Researcher: The target is an HTH cro/C1-type domain-containing protein from Erysipelotrichales, and the binder is an antibody Fv.

Target sequence: MQLTLKAWRVNSGLTIAEVAEKLGKTERTIQNWESGTTIPDKGNLDSLAEIYKTTIDHIFLADNHALSERYDLYK

Starting design, HC and LC: VH: EVKLLESGPGLVAPSESLSITCTISGFSLTENNVSWIRQPPGKGLEWLGVIHADGSTAFNSLFKSRLSITRDNSKSQVFLEMDSLQTDDTAMYYCAKEGEGSAIDYWGQGTSVTVSS VL: EIVMTQSPKFMSTSIGDRVNITCKATQNVKLYVTWYQQKPGQSPQALIFLASLRFTGVPARFTGSGSGTDFTLTINNVKSEDLADYFCLQIDEDPKTFGSGTKLEIK

Folding the sequences together gives this model.
């Protein structure tokens, strides 16, 4: 089962600000990752999986276009 | 536009040193990692090492004692130096950029190096 | 170091076919596999990163799948321009290591 970065954060009960603080990043950086504007580097991906208590292969990673298509499928 | 261009000596005598310059455009060396890779004729690709955005380096342990990777940020250049070349160091040498997800996304055209007496 | 065992070594196919190329890692590399195409006389071109994400401009007929130790590049509806060598790269641990490659030919 794969969830988006946003879904994993919400499932973990964390705000954007809390994740940003844990990683030493800005809230804008977290927003950009969740929207698919940028894809996190390996170090940040590994850290996000640890924070969300999951593995990378359970995270749906995609750019803006692919994330938009996934949301359309669920509407 | 992201571009990388390798420039090297072409021919090197055995036991001599190799110097290759990678000139980049369309991205910043202080924000991106650059890797060096080679491909011996008829063989697979070998990762040699990387210079990170912060200037630190890491090397493939098989080559570590012979390699140096440096850069000049003001000239947008990365340098590969390899010592004590032997004939089995004959290869196409590439520099390449790391992009999203730390994936190597753009490669230079490569420069051919032949080690021959 | 992590060995990437790639198969098949050689594949001959027809235009319109579906082709599967596999890489198997000697240890878990999570999603950290990138796929490349190298046409004759050219430098490698990136196709897929993080096992399944297409680089900008890569046709949708190229797809990647897998995680952990087993990874697949699939080429649907093969075209004549797909004649190339294909190879994987793991970037989970240094030294980064490449698969041995697959030569794709069109019948």
């Amino acid at each position: 089962m794969q969830l988006t970065l946003k879904a994993w954060r919400v499932n973990s009960g964390l705000t954007i600000a809390e994740v940003a603080e844990k990683l030493g990043k800005t809230e804008r950086t977290i927003q950009n990752w969740e929207s698919g504007t940028t894809i996190p580097d390996k170090g940040n991906l590994d850290s996000l999986a640890e924070i969300y208590k999951t593995t990378i292969d359970h995270i749906f990673l995609a750019d803006n276009h692919a994330l938009s298509e996934r949301y359309d499928l669920y509407k | 536009e992201v571009k990388l261009l390798e420039s090297g000596p072409g021919l090197v005598a055995p036991s001599e040193s190799l110097s290759i310059t990678c000139t980049i455009s369309g991205f910043s060396l202080t924000e991106n990692n650059v890797s060096w890779i080679r491909q011996p004729p008829g063989k697979g690709l070998e990762w040699l090492g990387v210079i990170h955005a912060d200037g630190s380096t890491a090397f493939n342990s098989l080559f570590k004692s012979r390699l140096s990777i440096t850069r000049d940020n003001s000239k947008s250049q990365v340098f590969l130096e390899m010592d004590s070349l032997q004939t089995d160091d004959t290869a196409m040498y590439y520099c390449a950029k790391e992009g999203e997800g730390s994936a190597i996304d753009y490669w230079g055209q490569g420069t051919s190096v032949t080690v021959s007496s | 170091e992590i060995v990437m065992t790639q198969s098949p070594k050689f594949m001959s196919t027809s235009i319109g076919d579906r082709v599967n190329i596999t890489c198997k890692a000697t240890q878990n590399v999570k999603l950290y596999v990138t796929w490349y195409q190298q046409k004759p006389g050219q430098s490698p071109q990136a196709l897929i990163f993080l096992a399944s994400l297409r680089f900008t401009g890569v046709p949708a007929r190229f797809t990647g799948s897998g995680s952990g130790t087993d990874f697949t590049l699939t080429i649907n509806n093969v075209k004549s321009e797909d004649l190339a060598d294909y190879f994987c790269l793991q970037i989970d641990e240094d030294p980064k290591t490449f698969g041995s490659g697959t030569k794709l030919e069109i019948k």

Modeller: Every structure here is a prediction, and each verdict on binding comes from a score computed on the predicted interface, not from a measurement.

Researcher: Trial 1 is LC L50F + LC L53T, both in CDR-L2. In the parent sequence, LC Leu50 packs against target Leu45 and LC Leu53 against target Leu61. What happens?

Modeller: The pair is predicted to weaken binding. The model finds no reliable placement, so there are no new contacts to read. Thr53 is more polar than leucine and may suit a greasy contact less well, but the two substitutions aren't separated. The parent sequence stays.

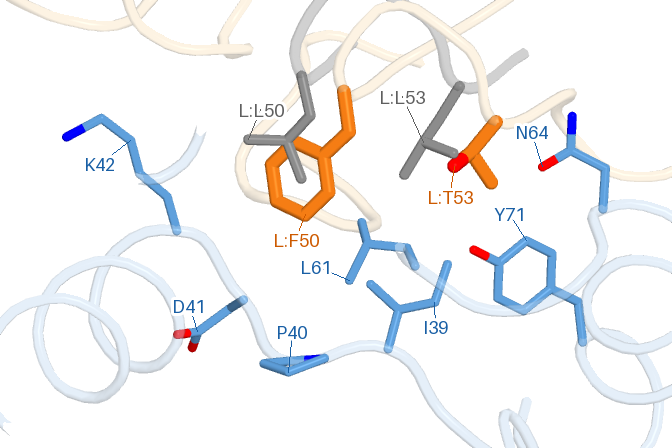
LC L50F and L53T near target Lys42, Leu61 and Tyr71, with old side chains gray, new ones orange and target residues blue. In every panel, a dashed line is a polar contact in that particular model; the discussion ignores those that don't recur across predictions.

Researcher: Trial 2 is LC T56K, also in CDR-L2. Thr56 has no steady contact with the target. Does a lysine change anything?

Modeller: Yes, this substitution is predicted to be beneficial, and it becomes the parent sequence. Lys56 itself makes no steady contact either. Elsewhere, LC Lys30 now packs on target Ile56, and LC Leu53 on target Ile39. The contacts don't show how position 56 brings this about.

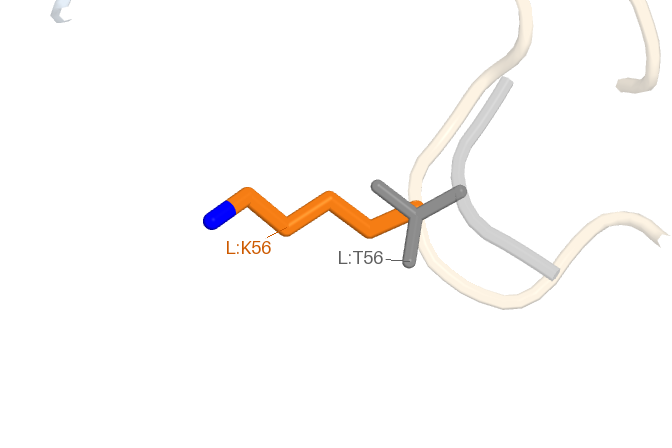
LC T56K, with no target residue close enough to be drawn.

Researcher: Trial 3 is LC I91E, in CDR-L3. Ile91 only grazes target Lys42. How does glutamate do there?

Modeller: The modelled interaction gets much weaker. Glu91 still only grazes Lys42, while HC Glu100 loses its hydrogen bond to the backbone of target Ile39, and LC Leu53 its packing on that residue. The likely problem is a charge where a nonpolar side chain sat. The parent sequence is unchanged.

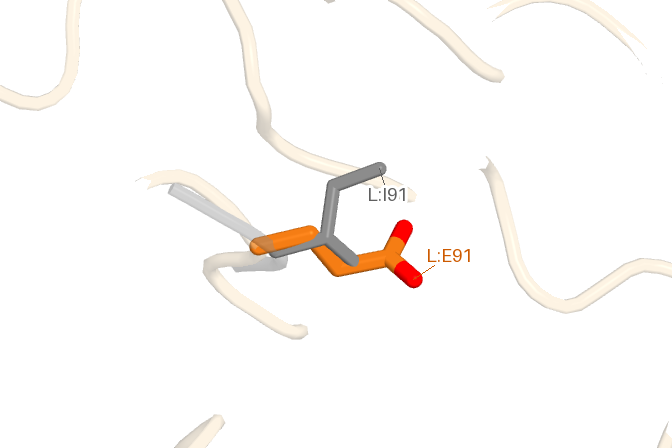
LC I91E, with no target residue close enough to be drawn.

Researcher: Trial 4 is LC D92E, next door in CDR-L3. Asp92 packs on target Lys42, forms a salt bridge with it, and hydrogen-bonds to it through its own backbone. Does the longer acid matter?

Modeller: It is predicted to be neutral, so the parent sequence stays. Glu92 keeps the backbone hydrogen bond and the salt bridge but loses the packing, and its charge now lies near the like charge of target Asp46. Keeping the negative charge opposite Lys42 probably explains why so little changes.

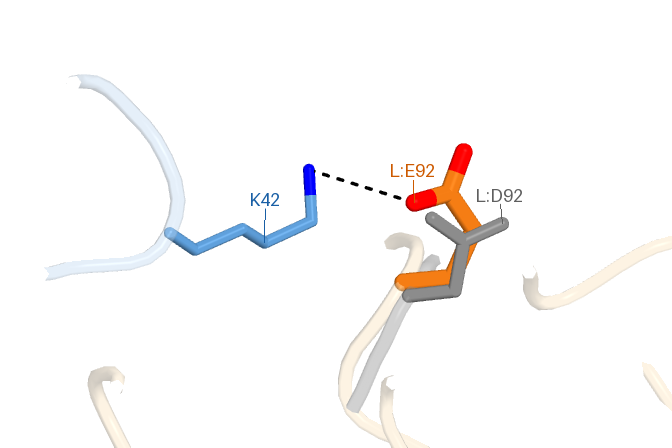
LC D92E beside target Lys42.

Researcher: Trial 5 is HC E100Y + HC G101A, in CDR-H3. Glu100 packs on target Thr38 and Ile39 and hydrogen-bonds to the backbone of Ile39. Gly101 shares a backbone-to-backbone hydrogen bond with target Pro40.

Modeller: Together they are expected to reduce affinity, and neither is kept. The binder takes a different pose: Tyr100 packs on target Leu45, Leu61 and Tyr71 and makes a backbone hydrogen bond to Tyr71, while Ala101 has only marginal contacts. The new tyrosine packing evidently doesn't make up for what is lost, but the trial can't say which substitution costs more.

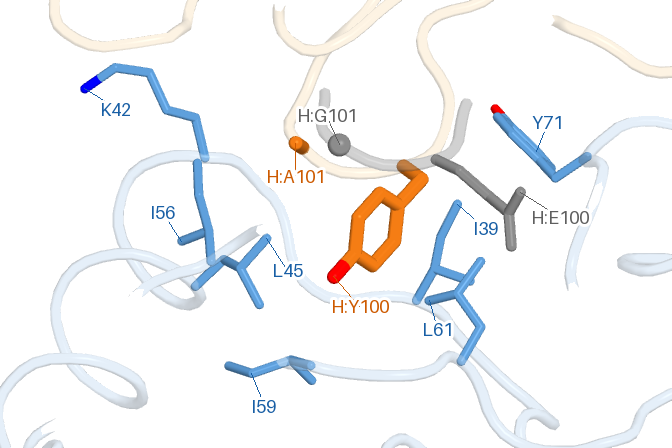
HC E100Y and G101A near target Ile39, Leu45 and Tyr71, with the old binder laid onto the new pose.

Researcher: Trial 6 is HC G101F + LC D92E. The old residues are the glycine bonded to target Pro40 and the aspartate paired with target Lys42.

Modeller: The pair is predicted to destabilize the complex severely, and no dependable pose emerges. Since D92E alone is neutral in this same parent sequence, suspicion falls on the phenylalanine, though a combined effect isn't excluded. The parent sequence remains as it was.

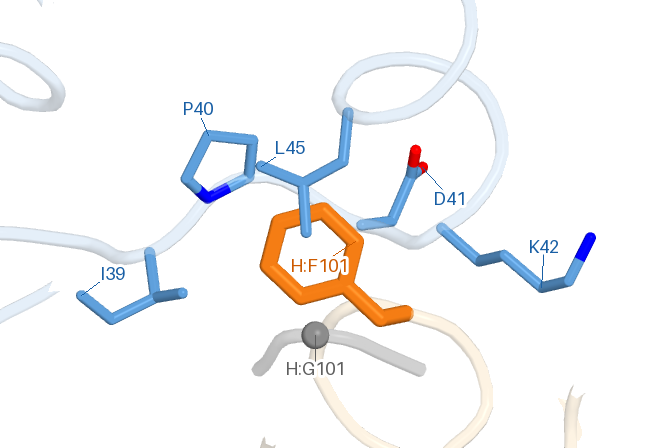
HC G101F near target Pro40, Lys42 and Leu45, with the variant laid onto the earlier design's pose.

Researcher: Trial 7 is HC G101F alone, again replacing the glycine that bonds to target Pro40 through its backbone. What does the single substitution show?

Modeller: Binding is again predicted to be far weaker, with no trustworthy pose, so phenylalanine is harmful here even without D92E. A likely reason is size: a bulky ring replaces a residue with no side chain. The parent sequence keeps Gly101.

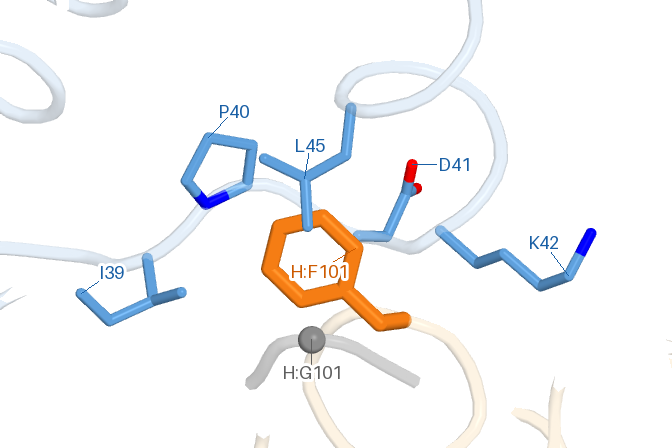
HC G101F alone near target Ile39, Pro40 and Leu45, with the variant laid onto the earlier design's pose.

Researcher: Trial 8 is LC L31W + LC L53V. Leu31, in CDR-L1, packs on target Ile56 and Asp57. Leu53 packs on target Ile39, Leu61 and Ala62.

Modeller: This combination is predicted to be strongly deleterious, and the model can't place it with confidence. Both new residues are nonpolar, so a misfit in size is the simplest guess, but it can't be assigned to either position. Neither is carried forward.

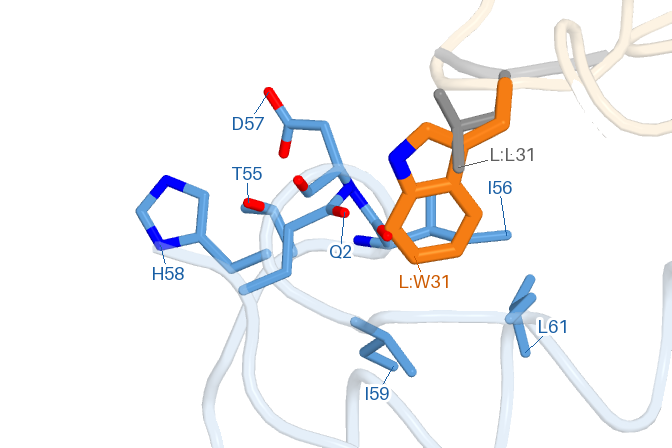
LC L31W near target Ile56, Asp57 and Leu61, with the variant laid onto the earlier design's pose.

Researcher: Trial 9 is HC G101F + LC F49I. Gly101 still has its backbone bond to target Pro40, and Phe49, a light-chain framework residue, packs on target Ile39.

Modeller: This pair is predicted to strengthen binding and becomes the parent sequence. The pose shifts. Phe101 now packs on target Ile39, Leu45 and Leu67, and Ile49 on target Tyr71. HC Glu100 trades its Ile39 contacts for a salt bridge with target Arg70 and a hydrogen bond to Tyr71, while HC Ser102 loses its hydrogen bond to the backbone of Lys42. As G101F fails alone, its partner seems to matter; the smaller Ile49 may make room for the ring. F49I alone is untested.

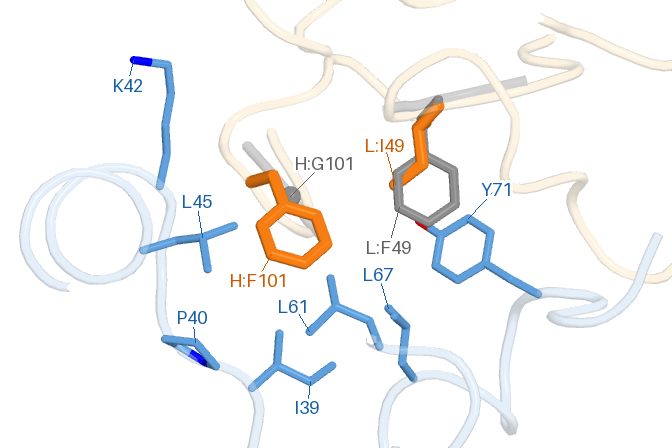
HC G101F and LC F49I near target Ile39, Leu45 and Leu67, with the old binder laid onto the new pose.

Researcher: Trial 10 is HC F101L + LC S52Q. Phe101 packs on target Ile39, Leu45 and Leu67; Ser52, in CDR-L2, has no steady contact.

Modeller: The modelled interaction becomes far weaker, so the parent sequence stands. Leu101 keeps only Ile39. Gln52 gains packing on target Tyr74, and LC Leu53 on target Leu73. Losing the aromatic ring's wider nonpolar contact is a plausible cause, but S52Q came along with it.

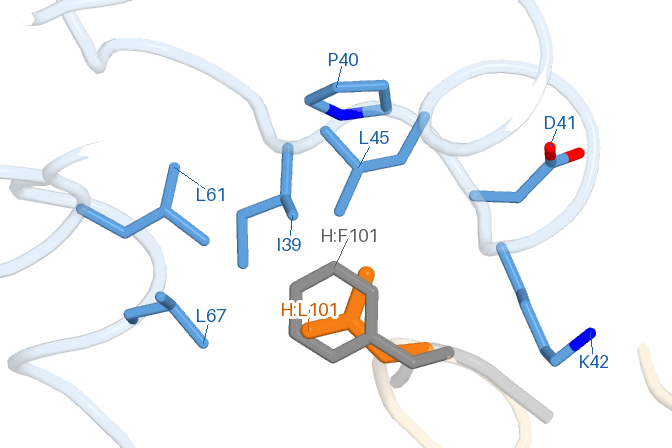
HC F101L near target Ile39, Leu45 and Leu67.

Researcher: Trial 11 is LC Y32F + LC L53Y. Tyr32, in CDR-L1, packs on target Lys42, Asp46 and Ile56 and hydrogen-bonds to Asp46. Leu53 now packs on target Leu67 and Tyr71.

Modeller: A large loss of affinity is expected, without a pose worth interpreting. Phe32 lacks the hydroxyl group and so can't replace tyrosine's side-chain hydrogen bond, while Tyr53 is bulkier than leucine. Either could contribute. Both are dropped.

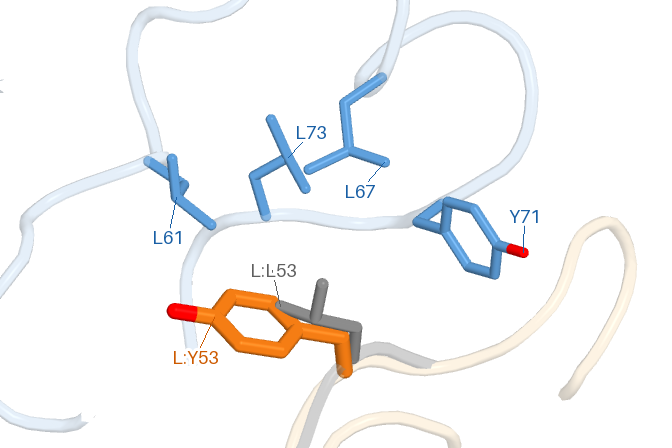
LC L53Y near target Leu67, Tyr71 and Leu73, with the variant laid onto the earlier design's pose.

Researcher: Trial 12 is HC F101I alone. The phenylalanine still packs on target Ile39, Leu45 and Leu67. Is isoleucine enough?

Modeller: No, it is predicted to weaken binding greatly, and the pose is no longer dependable. Isoleucine is nonpolar but smaller and not aromatic, so it probably fills this greasy site less well. Phe101 remains in the parent sequence.

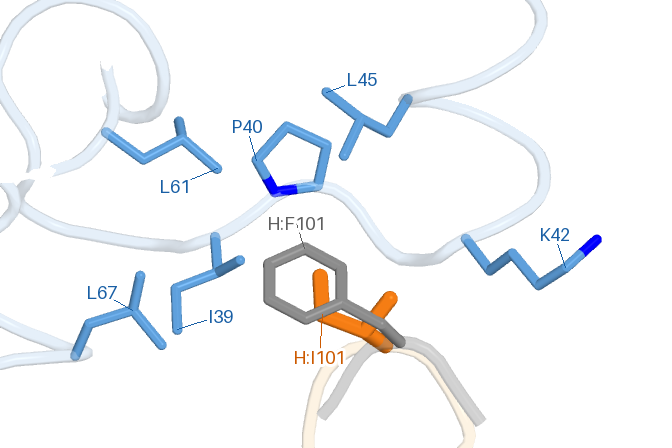
HC F101I near target Ile39, Leu45 and Leu67.

Researcher: Trial 13 is LC S52N + LC I91V. Ser52 has no steady contact, and Ile91 just brushes target Lys42.

Modeller: The pair is predicted to be neutral and isn't carried forward. Asn52 still lacks a steady contact, Val91 still brushes Lys42, and LC Leu53 gains packing on target Leu73. Valine stays nonpolar, which may be why position 91 accepts it and not glutamate.

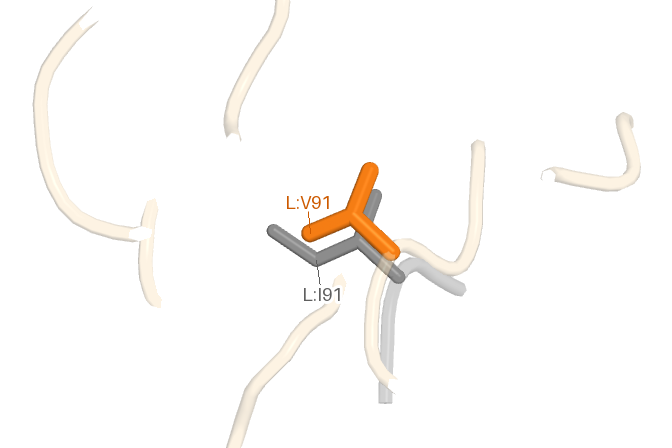
LC I91V, with no target residue close enough to be drawn.

Researcher: Trial 14 is LC L31V + LC F55M. Leu31 packs on target Ile56 and Asp57, and Phe55, in CDR-L2, packs on target Tyr71.

Modeller: Together they are predicted to be highly deleterious, and the parent sequence holds. Yet Val31 and Met55 keep those same contacts. The losses are nearby: LC Lys30 leaves target Ile56, and LC Leu53 leaves target Leu67. That hardly accounts for so large a drop, and the trial doesn't separate the two.

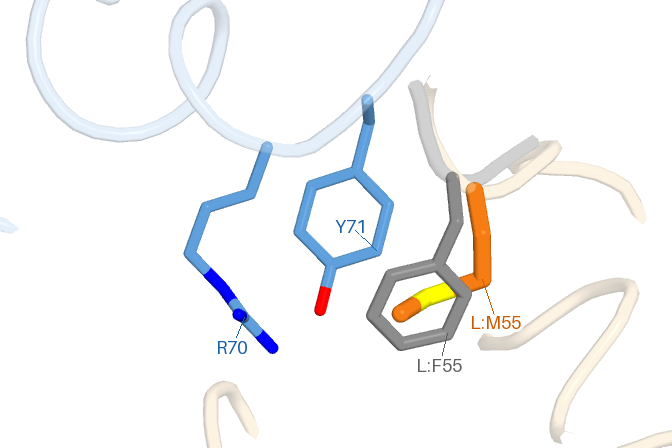
LC F55M near target Arg70 and Tyr71.

Researcher: Trial 15 is LC L53A alone, trimming the leucine that packs on target Leu67 and Tyr71.

Modeller: It is predicted to destabilize the complex, so Leu53 stays. Ala53 keeps Tyr71 but loses Leu67. HC Phe101 gains packing on target Lys42, and LC Lys56 a salt bridge with target Asp72, without rescuing the result. The smaller side chain probably gives up too much nonpolar contact.

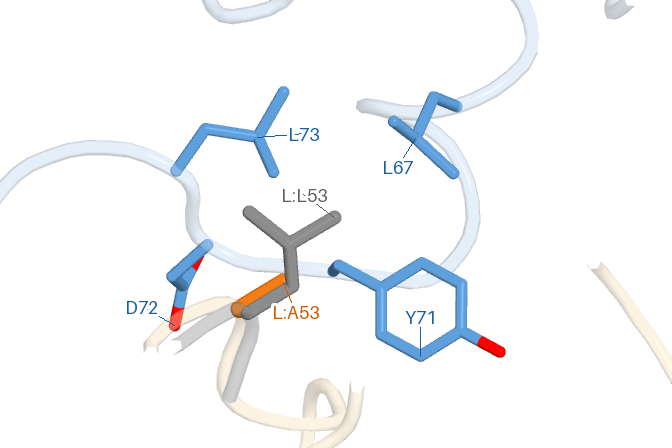
LC L53A near target Leu67, Tyr71 and Asp72.

Researcher: Trial 16 is HC E100D + HC Y106V, both in CDR-H3. Glu100 packs on target Arg70 and Tyr71, with a salt bridge to the first and a hydrogen bond to the second. Tyr106 barely reaches Arg70.

Modeller: The pair is predicted to enhance affinity and becomes the parent sequence. Asp100 keeps the salt bridge, the hydrogen bond and the packing on Tyr71. Val106 has no steady contact, and HC Asp105 loses its salt bridge with Arg70. The contacts don't explain the gain, and credit can't be divided.

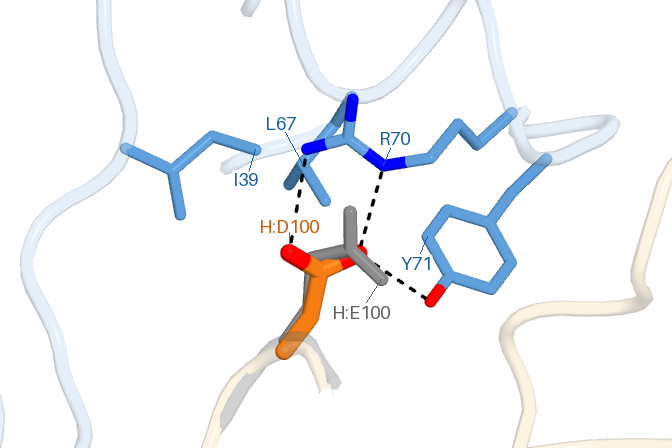
HC E100D near target Leu67, Arg70 and Tyr71.

Researcher: Trial 17 is HC D100Y + LC K56R. Asp100 has its salt bridge with target Arg70 and its bond to Tyr71. Lys56 now hydrogen-bonds to the backbone of target Ser68, packs on Glu69, Arg70 and Tyr71, and pairs backbone to backbone with Arg70.

Modeller: Binding is predicted to be much weaker, with no reliable pose, and the parent sequence stays. Tyrosine has no negative charge to offer Arg70, whereas arginine keeps lysine's positive charge. That makes D100Y the likelier culprit, but only a guess.

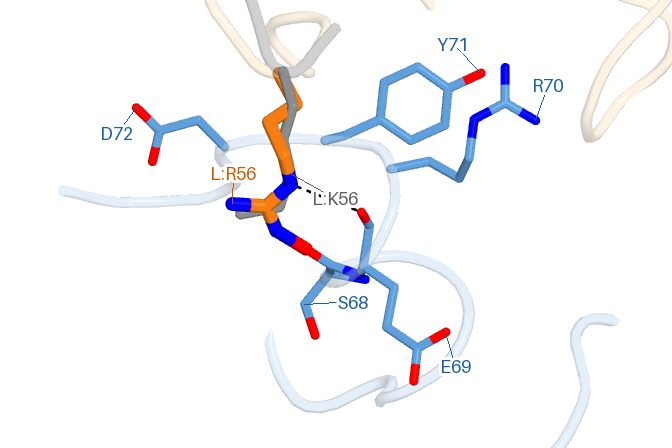
LC K56R near target Ser68, Glu69, Arg70 and Tyr71.

Researcher: Which design is best overall, then?

Modeller: The one from trial 16, with LC T56K, HC G101F, LC F49I, HC E100D and HC Y106V. It is predicted to bind far more strongly than the starting design.

Best design, HC and LC: VH: EVKLLESGPGLVAPSESLSITCTISGFSLTENNVSWIRQPPGKGLEWLGVIHADGSTAFNSLFKSRLSITRDNSKSQVFLEMDSLQTDDTAMYYCAKEGDFSAIDVWGQGTSVTVSS VL: EIVMTQSPKFMSTSIGDRVNITCKATQNVKLYVTWYQQKPGQSPQALIILASLRFKGVPARFTGSGSGTDFTLTINNVKSEDLADYFCLQIDEDPKTFGSGTKLEIK

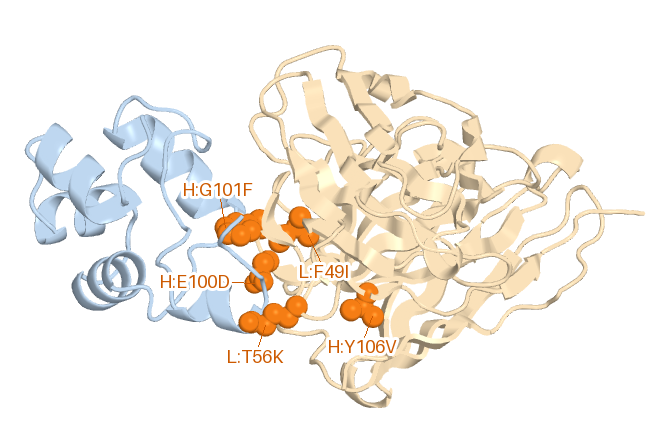
The whole final complex, target pale blue and binder pale orange, with side chains that differ from the start as orange spheres.

Researcher: What does this target want from a binder?

Modeller: The predictions favor a large aromatic side chain at HC 101, set against target Ile39, Leu45 and Leu67. Isoleucine fails there, and leucine fails in a pair. But phenylalanine helps only alongside isoleucine at LC 49.

At HC 100 they favor an acid facing target Arg70 and Tyr71; tyrosine does poorly in both pairs that include it. At LC 53, leucine suits the nonpolar contact with Leu67 and Tyr71. Alanine is worse by itself, and threonine, valine and tyrosine all sit in losing pairs.

Lysine at LC 56 is favored over threonine, while arginine remains unresolved. LC 91 should stay nonpolar and avoid glutamate. At LC 92, either acid served opposite Lys42 in the earlier pose. Keeping LC Tyr32, Leu31 and Phe55 is the cautious choice, since their replacements were tried only in losing pairs.